# An antibody Fv against a GYD domain-containing protein

We began with an antibody Fv set against a GYD domain-containing protein, its loops resting on a helix and the neighbouring strands.

The starting design: VH: QVQLVQSGAEVKKPGASVKVSCKASGYIGFFSRIHWVRQAPGQGLEWMGYIIISSGITRYNEKFKGKATMTSDTSASTAYMELSSLRSDDTAVYYCARRVSVLHRGAYWGQGTTVTVSS VL: DIVMTQSPSTLSASVGDRVTITCKASQSIDNKLAWYQQKPGKAPKLLISDASTLQSGVPSRFSGSGSGTEFTLTISSLQPDDFATYFCQQSRPLPWTFGQGTKLEIK

The target: MGTYMALVDVTDETVQNVQDLATVWGDLTGDIEALGGELIDAYAILGEHDFVVIFEADGRDGAFQTSVSIERYGLDTQTMEIIPVDDLGGLVQDI

Here is the predicted structure of the unmutated complex.
Amino acid sequence: MGTYMALVDVTDETVQNVQDLATVWGDLTGDIEALGGELIDAYAILGEHDFVVIFEADGRDGAFQTSVSIERYGLDTQTMEIIPVDDLGGLVQDI
Amino acid sequence: QVQLVQSGAEVKKPGASVKVSCKASGYIGFFSRIHWVRQAPGQGLEWMGYIIISSGITRYNEKFKGKATMTSDTSASTAYMELSSLRSDDTAVYYCARRVSVLHRGAYWGQGTTVTVSS
Amino acid sequence: DIVMTQSPSTLSASVGDRVTITCKASQSIDNKLAWYQQKPGKAPKLLISDASTLQSGVPSRFSGSGSGTEFTLTISSLQPDDFATYFCQQSRPLPWTFGQGTKLEIK
Repeated sequence: MGTYMALVDVTDETVQNVQDLATVWGDLTGDIEALGGELIDAYAILGEHDFVVIFEADGRDGAFQTSVSIERYGLDTQTMEIIPVDDLGGLVQDI
Repeated sequence: QVQLVQSGAEVKKPGASVKVSCKASGYIGFFSRIHWVRQAPGQGLEWMGYIIISSGITRYNEKFKGKATMTSDTSASTAYMELSSLRSDDTAVYYCARRVSVLHRGAYWGQGTTVTVSS
Repeated sequence: DIVMTQSPSTLSASVGDRVTITCKASQSIDNKLAWYQQKPGKAPKLLISDASTLQSGVPSRFSGSGSGTEFTLTISSLQPDDFATYFCQQSRPLPWTFGQGTKLEIK
């Protein structure tokens, strides 16, 4: 299991209001869980992108499946794996 | 930082219903699941399902479909679980809980709500 | 559903002993296993997440190991406060499933 962050843009013209997005988030909750993952949190953001979504997935393949699942709802994603900054110390001790 | 505070103990007769509450204080996260877990006297723990307070989305363990109904009140930051058609084997402590994640550090359990069903 | 089997069901030990509790999953759960301590009348307390990650405020004498189907909780030097019941929990996939518990008693 890894933790991932997706930068999300709404690209589908049929997703036009808060109620459409609420339905999308609701459907995604079930879809991602069926893939063995979990939605963790989401934020509306300022700047180039519309949302940040944090999720857990079963490695690289799970992260790709999750990103494709999000994109099916008229959302574009840029997905990256994240770790707590405190965990970086453990990764670099042996190099 | 997050606390889960549950409603008090209940004594009920067979055939009645009961509604247990779980109030979350502090930030609980947009997708955070409040899980319900029961523990019968002297027994292990059983997962009943979850609710996401913000959306009201639920998932039930198949074992408890028809027995448990989970709802939420977003403005009160509260999850509810109603148990219907109570029988003596529904006697248990019922816990609400939020699991640990990278973003939401610390697992939080309510203090538990004892439900006693006796004739 | 994934069945979690703990052993032993009861463990008698003395202060200062090294104790080991084992949990088996009926299928691979990778590292998605947690260990809980529960004292009478109290909610479970999380000790270990993701098989080996020690939770904040939990003494370093607690450690977890394993992956796949076999997991171990170790207390390196038993203290009086450690007499309790211990549960393992598989946290993914849903439903969550728990071991039946191990009661750790003073000898």

Every structure and every effect on binding here came from computation, with nothing measured in an experiment. Numbering is sequential along each chain.

Let's get our bearings. Heavy-chain Phe30 and Phe31 lay against target Trp25, and the third heavy-chain loop reached across target Ile40 toward Pro84. Arginines from both chains met the target's Glu33, Glu38 and Glu56. Each new design was made from the best so far, which I'll call the parent sequence.

## The rim and the third heavy-chain loop

The first substitution was heavy-chain p.Ser32Thr, at a CDR-H1 serine that only grazed target Ile40. Predicted affinity stood above that of the parent sequence, and threonine was kept. It made no lasting target contact itself, but heavy-chain Tyr27 reached target Tyr43 and heavy-chain Phe30 reached target Ala42, while CDR-H3 lost some packing. The branched side chain may have helped by adjusting its loop.

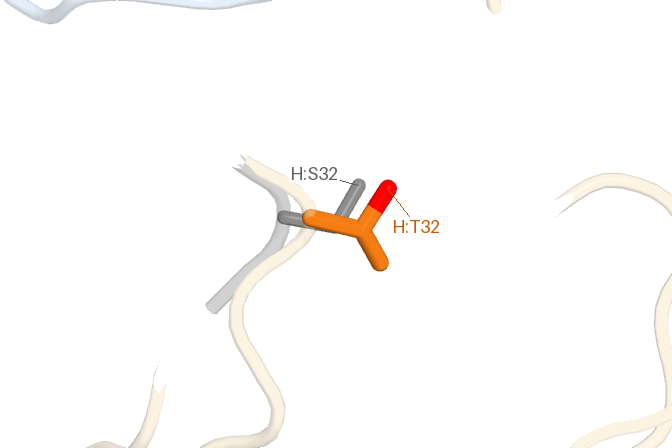
Heavy-chain p.Ser32Thr, with the old side chain gray and the new one orange; target residues, blue in close-ups, are too distant to appear here. Throughout, dashed lines are the polar contacts of just the one model drawn; the discussion ignores those that don't recur across predictions.

Next came light-chain p.Leu94Tyr in CDR-L3, where leucine had brushed target Glu33. With this substitution present, the modelled hold on the target tightened, and it too was carried forward. Tyrosine lay against target Glu33 and hydrogen-bonded to Glu38. Those contacts may have contributed, though this comparison could not show that they were necessary.

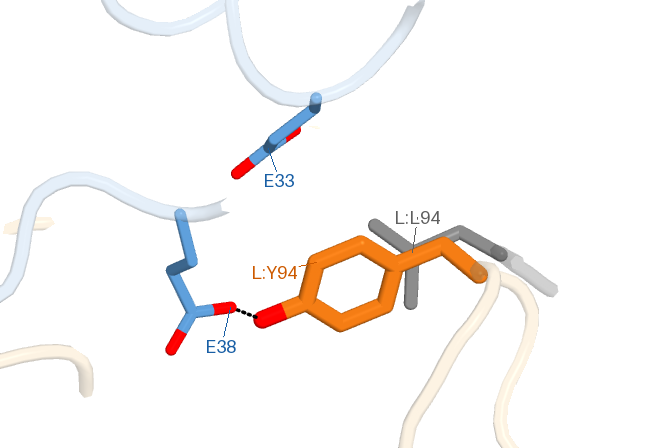
Light-chain p.Leu94Tyr beside target Glu33 and Glu38.

The next design combined heavy-chain p.Ile57Asp and p.Leu103Phe with light-chain p.Lys32Ser. The old residues had touched target Gly26, Pro84 and Met1, respectively. Relative to the parent sequence, the predicted interaction was stronger, and all three were retained. The phenylalanine spread across target Thr3, Ile82, Ile83 and Pro84, while the aspartate and serine hardly reached the target. Light-chain Arg92 also switched its salt bridge from target Glu56 to Asp58. A broad ring on a largely hydrophobic patch was a plausible explanation, but the result belonged to the trio.

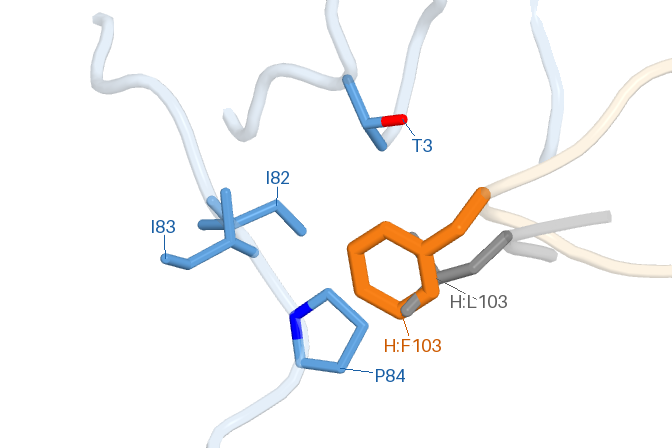
Heavy-chain p.Leu103Phe with target Thr3, Ile82, Ile83 and Pro84.

## The acidic patch and its hydrophobic neighbours

Now consider heavy-chain p.Phe30His, p.Arg59Asn and p.Arg99His together. The phenylalanine had rested on target Trp25 and Ala42; heavy-chain Arg59 had paired with target Glu33, and heavy-chain Arg99 with target Glu38 and Glu56. This variant showed far poorer predicted binding and was dropped. Histidine at position 30 kept only the backbone hydrogen bond to target Asp41, asparagine hydrogen-bonded to Glu33, and the other histidine scarcely met Glu38. Lost salt bridges and lost packing could both have mattered.

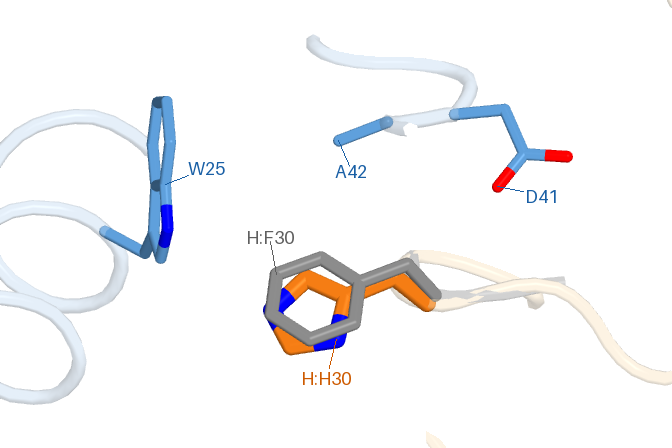
Heavy-chain p.Phe30His with target Trp25, Asp41 and Ala42.

Light-chain p.Tyr94Asp replaced the tyrosine that met target Glu33 and Glu38. Computed engagement of the target waned, so tyrosine stayed. Aspartate put a negative charge beside Glu33, and that repulsion probably outweighed new salt bridges from heavy-chain Arg33 and Arg105 to target Glu38.

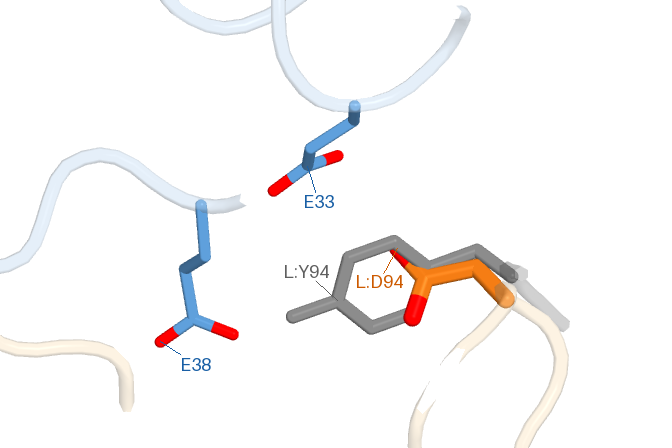
Light-chain p.Tyr94Asp beside target Glu33 and Glu38.

Another design joined heavy-chain p.Arg59Lys and p.Phe103Ile to light-chain p.Ser32Glu. The arginine had paired with target Glu33, the phenylalanine had covered the patch around target Ile83, and the serine had skimmed target Met1. The set left the Fv a much weaker predicted binder and was not kept. Lysine preserved the salt bridge, but isoleucine lost Ile83, and glutamate, while touching Met1, sat near target Glu56. Reduced packing and charge repulsion were both suspects.

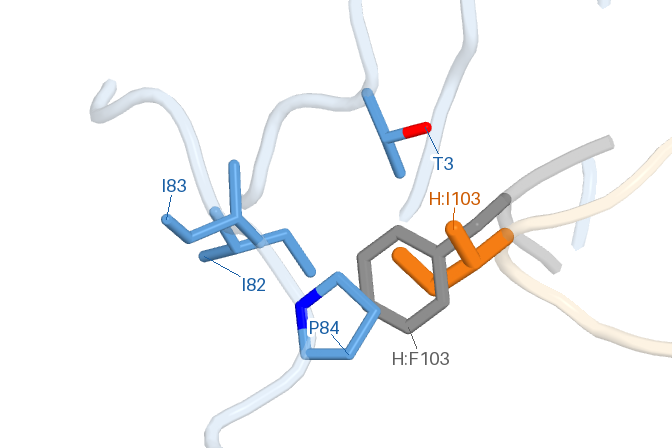
Heavy-chain p.Phe103Ile with target Thr3, Ile82, Ile83 and Pro84.

What about heavy-chain p.Phe103Ile alone, taking the ring off that same patch? Predicted affinity stood below that of the parent sequence, though by less than with all three substitutions, and phenylalanine remained. Isoleucine reached target Thr3, Ile82 and Pro84 but again missed Ile83. Being hydrophobic was apparently not enough; the breadth of the ring seemed to count.

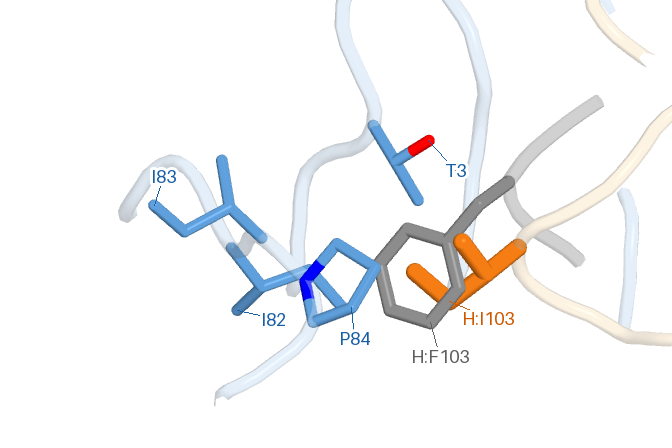
Target Thr3, Ile82, Ile83 and Pro84 around heavy-chain p.Phe103Ile.

Heavy-chain p.Phe30Tyr added a hydroxyl to the ring lying on target Trp25 and Ala42. With it in place, the expected grip on the target held about steady, and the parent sequence was retained. Tyrosine kept that packing and the backbone hydrogen bond to target Asp41, suggesting that either six-membered ring could do the job.

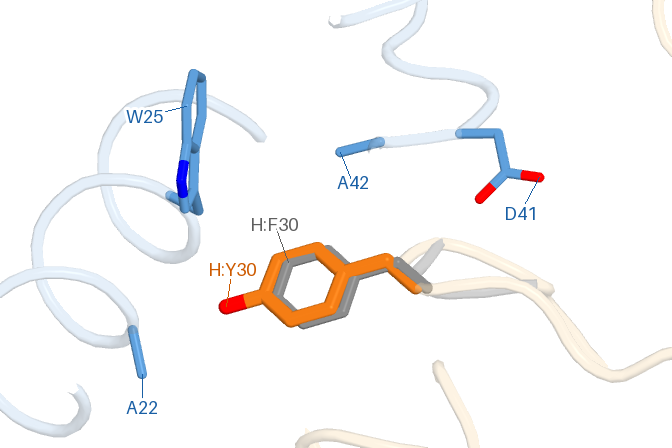
Heavy-chain p.Phe30Tyr with target Ala22, Trp25, Asp41 and Ala42.

Then came heavy-chain p.Arg59Lys and p.Gly106Leu with light-chain p.Pro93Glu. Of the old residues, only the arginine had a steady partner, target Glu33. Relative to the parent sequence, the modelled interaction was far weaker, and the design was set aside. Lysine still paired with Glu33, and the other two remained off the target, so the contacts explained little. Replacing a glycine and a proline might have disturbed the loops, but I can't exclude a cost from the lysine.

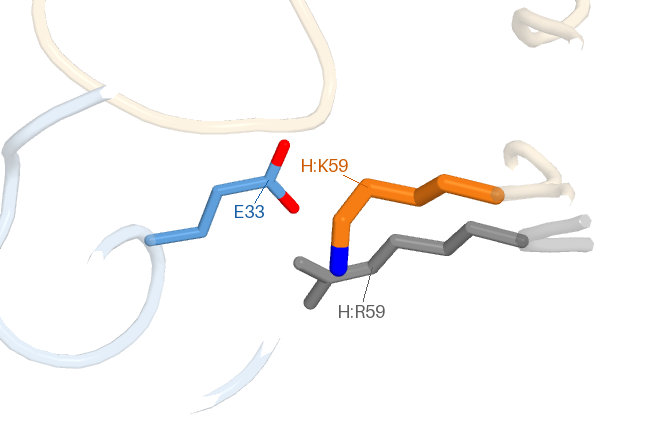
Heavy-chain p.Arg59Lys beside target Glu33.

## Between helix and strand, and around the target's amino terminus

Heavy-chain p.Phe31Leu changed a CDR-H1 ring that spanned target Trp25 on the helix and Leu39 through Ala42 on the strand. The variant showed poorer predicted binding and went no further. Leucine kept target Leu39, Ile40 and Asp41, adding a backbone hydrogen bond to Asp41, but lost Trp25 and Ala42. It was probably too small to bridge helix and strand.

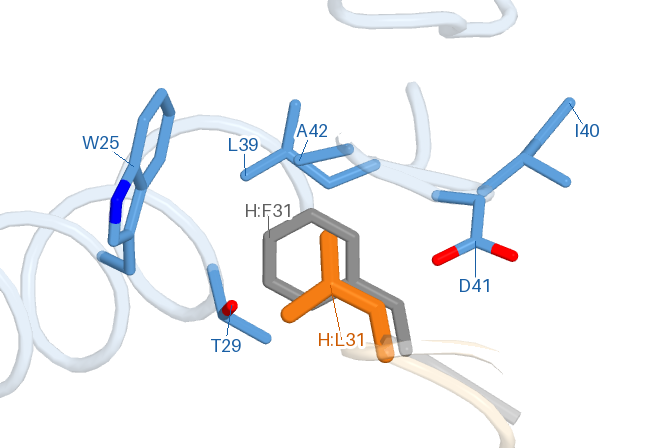
Heavy-chain p.Phe31Leu with target Trp25, Thr29 and Leu39 through Ala42.

Light-chain p.Arg92Lys exchanged a CDR-L3 arginine that touched target Met1 and formed a salt bridge with Asp58. Predicted engagement persisted essentially unchanged, and arginine stayed. Lysine kept both the Met1 contact and the salt bridge, so the guanidinium group appeared dispensable here.

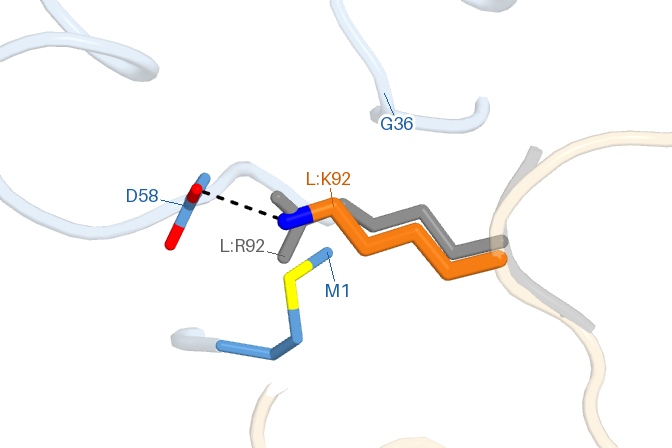
Light-chain p.Arg92Lys with target Met1, Gly36 and Asp58.

Within CDR-H3, one design carried heavy-chain p.Arg99Leu, p.Val102Tyr and p.Phe103Tyr. The arginine had bridged target Glu38 and Glu56, the valine had touched target Ile40, and the phenylalanine had covered the Ile83 patch. These substitutions left the Fv a far weaker binder in the prediction, and none was kept. The Fv could not be placed reliably on the target, so I have no new contacts to describe. Lost charge pairing and added bulk were possible causes.

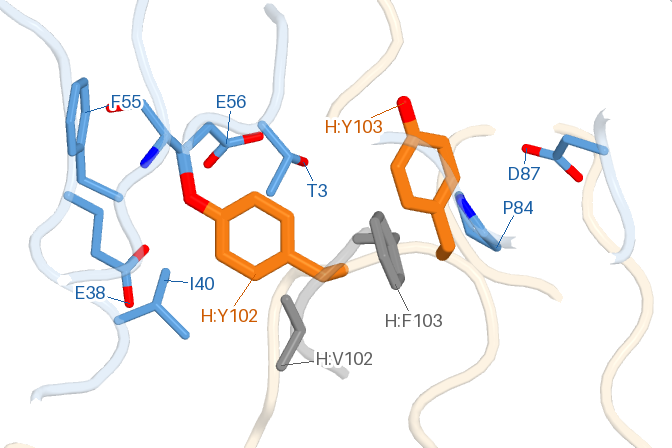
Heavy-chain p.Val102Tyr and p.Phe103Tyr with target residues including Thr3, Glu38, Ile40, Glu56 and Pro84.

Heavy-chain p.Phe31Ile brought us back to the ring between target Trp25 and the strand. Computed affinity stood below that of the parent sequence, which kept its phenylalanine. Like leucine, isoleucine held target Leu39 through Asp41 and gave up Trp25 and Ala42. Two differently shaped aliphatic residues had lost the same contacts, which pointed to the reach of the ring.

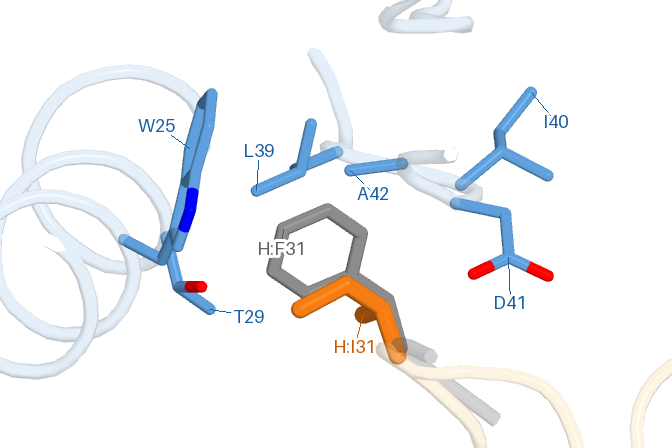
Heavy-chain p.Phe31Ile with target Trp25, Thr29 and Leu39 through Ala42.

Light-chain p.Arg92His again replaced the partner of target Met1 and Asp58. With histidine present, the predicted hold remained about the same, and the parent sequence stood. The salt bridge disappeared, but histidine touched target Met1 and Gly36 and hydrogen-bonded to the Gly36 backbone. Either those contacts compensated, or the salt bridge had been worth little.

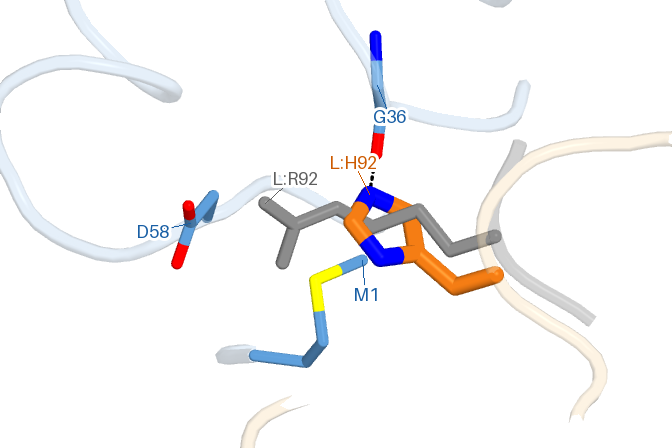
Light-chain p.Arg92His with target Met1, Gly36 and Asp58.

## Around target Glu33

Heavy-chain p.Tyr50Asn replaced a CDR-H2 tyrosine that leaned on target Glu33 and hydrogen-bonded to it. Relative to the parent sequence, the predicted interaction was weaker, so tyrosine was retained. Asparagine made no steady target contact. Heavy-chain Arg33 also lost its contacts with target Glu38 and Leu39, and heavy-chain Arg99 its salt bridge to Glu38. The tyrosine probably both reached the target and helped organize the surrounding arginines.

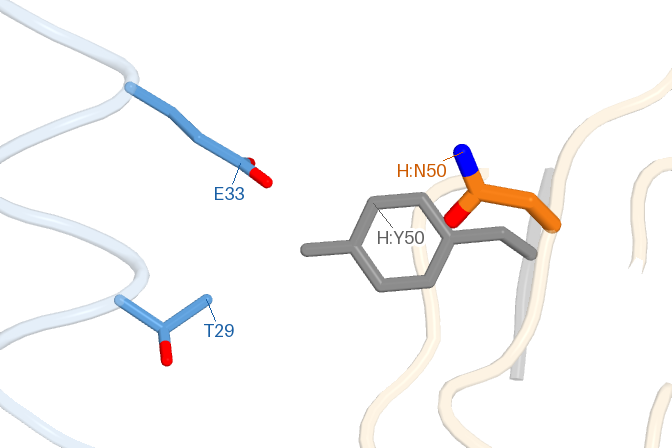
Heavy-chain p.Tyr50Asn with target Thr29 and Glu33.

Heavy-chain p.Arg33Lys changed a CDR-H1 arginine that paired with target Glu33, lay against Glu38 and hydrogen-bonded to the Leu39 backbone. The variant showed roughly unchanged computed binding and was not adopted. Lysine formed salt bridges with both glutamates, while the backbone bond vanished and heavy-chain Arg99 let go of target Glu38. The charges seemed to have traded partners at little net cost.

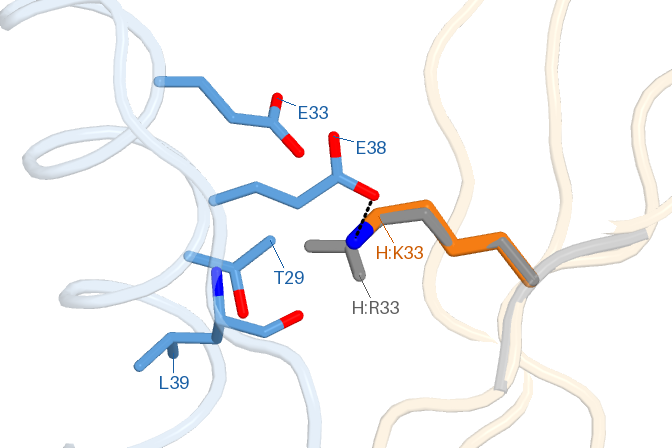
Heavy-chain p.Arg33Lys with target Thr29, Glu33, Glu38 and Leu39.

Light-chain p.Tyr94Val removed the ring on target Glu33 and its hydrogen bond to Glu38. Modelled engagement persisted at about the same level, and tyrosine stayed. Valine only brushed Glu33, but heavy-chain Arg33 gained a salt bridge to target Glu38, perhaps compensating without the repulsion that aspartate had brought. Tyrosine's contacts were thus apparently not essential. Why valine matched it when leucine had not, the contacts left unclear.

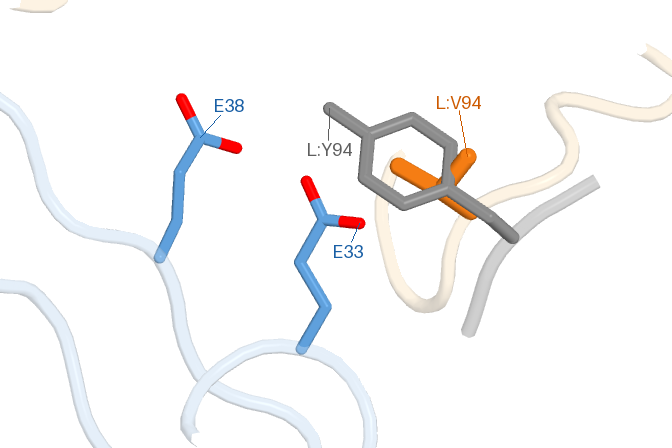
Light-chain p.Tyr94Val beside target Glu33 and Glu38.

## The interface as a whole

The best design overall carried heavy-chain p.Ser32Thr, p.Ile57Asp and p.Leu103Phe, with light-chain p.Lys32Ser and p.Leu94Tyr. Its predicted binding was far better than that of the starting design, and its interface was modelled with confidence.

Its sequence: VH: QVQLVQSGAEVKKPGASVKVSCKASGYIGFFTRIHWVRQAPGQGLEWMGYIIISSGDTRYNEKFKGKATMTSDTSASTAYMELSSLRSDDTAVYYCARRVSVFHRGAYWGQGTTVTVSS VL: DIVMTQSPSTLSASVGDRVTITCKASQSIDNSLAWYQQKPGKAPKLLISDASTLQSGVPSRFSGSGSGTEFTLTISSLQPDDFATYFCQQSRPYPWTFGQGTKLEIK

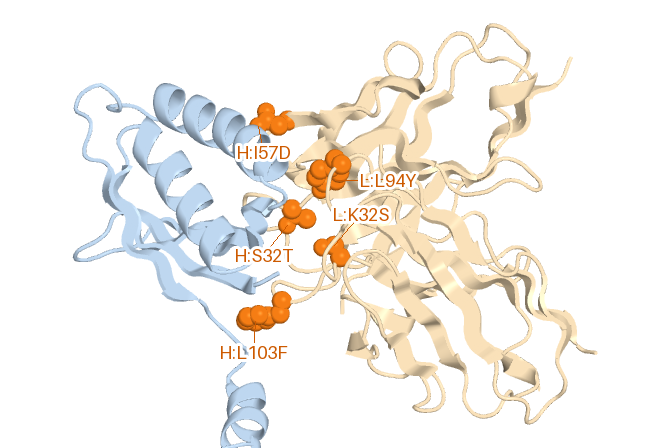
The final complex, with the target pale blue, the binder pale orange and the side chains that differ from the start as orange spheres.

So what did this target want? The predictions favored aromatic rings at three heavy-chain positions: Phe31 between helix and strand, Phe103 on the patch around target Ile83, and Tyr50 against target Glu33. They also preferred threonine to serine at heavy-chain position 32, just off the interface.

Facing the target's glutamates, they favored positive charge. Arginine or lysine served at heavy-chain position 33. Arginine was the safer choice at heavy-chain positions 59 and 99, although those were only changed alongside other residues.

There was latitude elsewhere: phenylalanine or tyrosine at heavy-chain position 30, arginine, lysine or histidine at light-chain position 92, and tyrosine or valine at light-chain position 94. The predictions argued against shrinking the three key rings, against placing an acidic side chain beside the target's glutamates and, more tentatively, against replacing heavy-chain Gly106 and light-chain Pro93.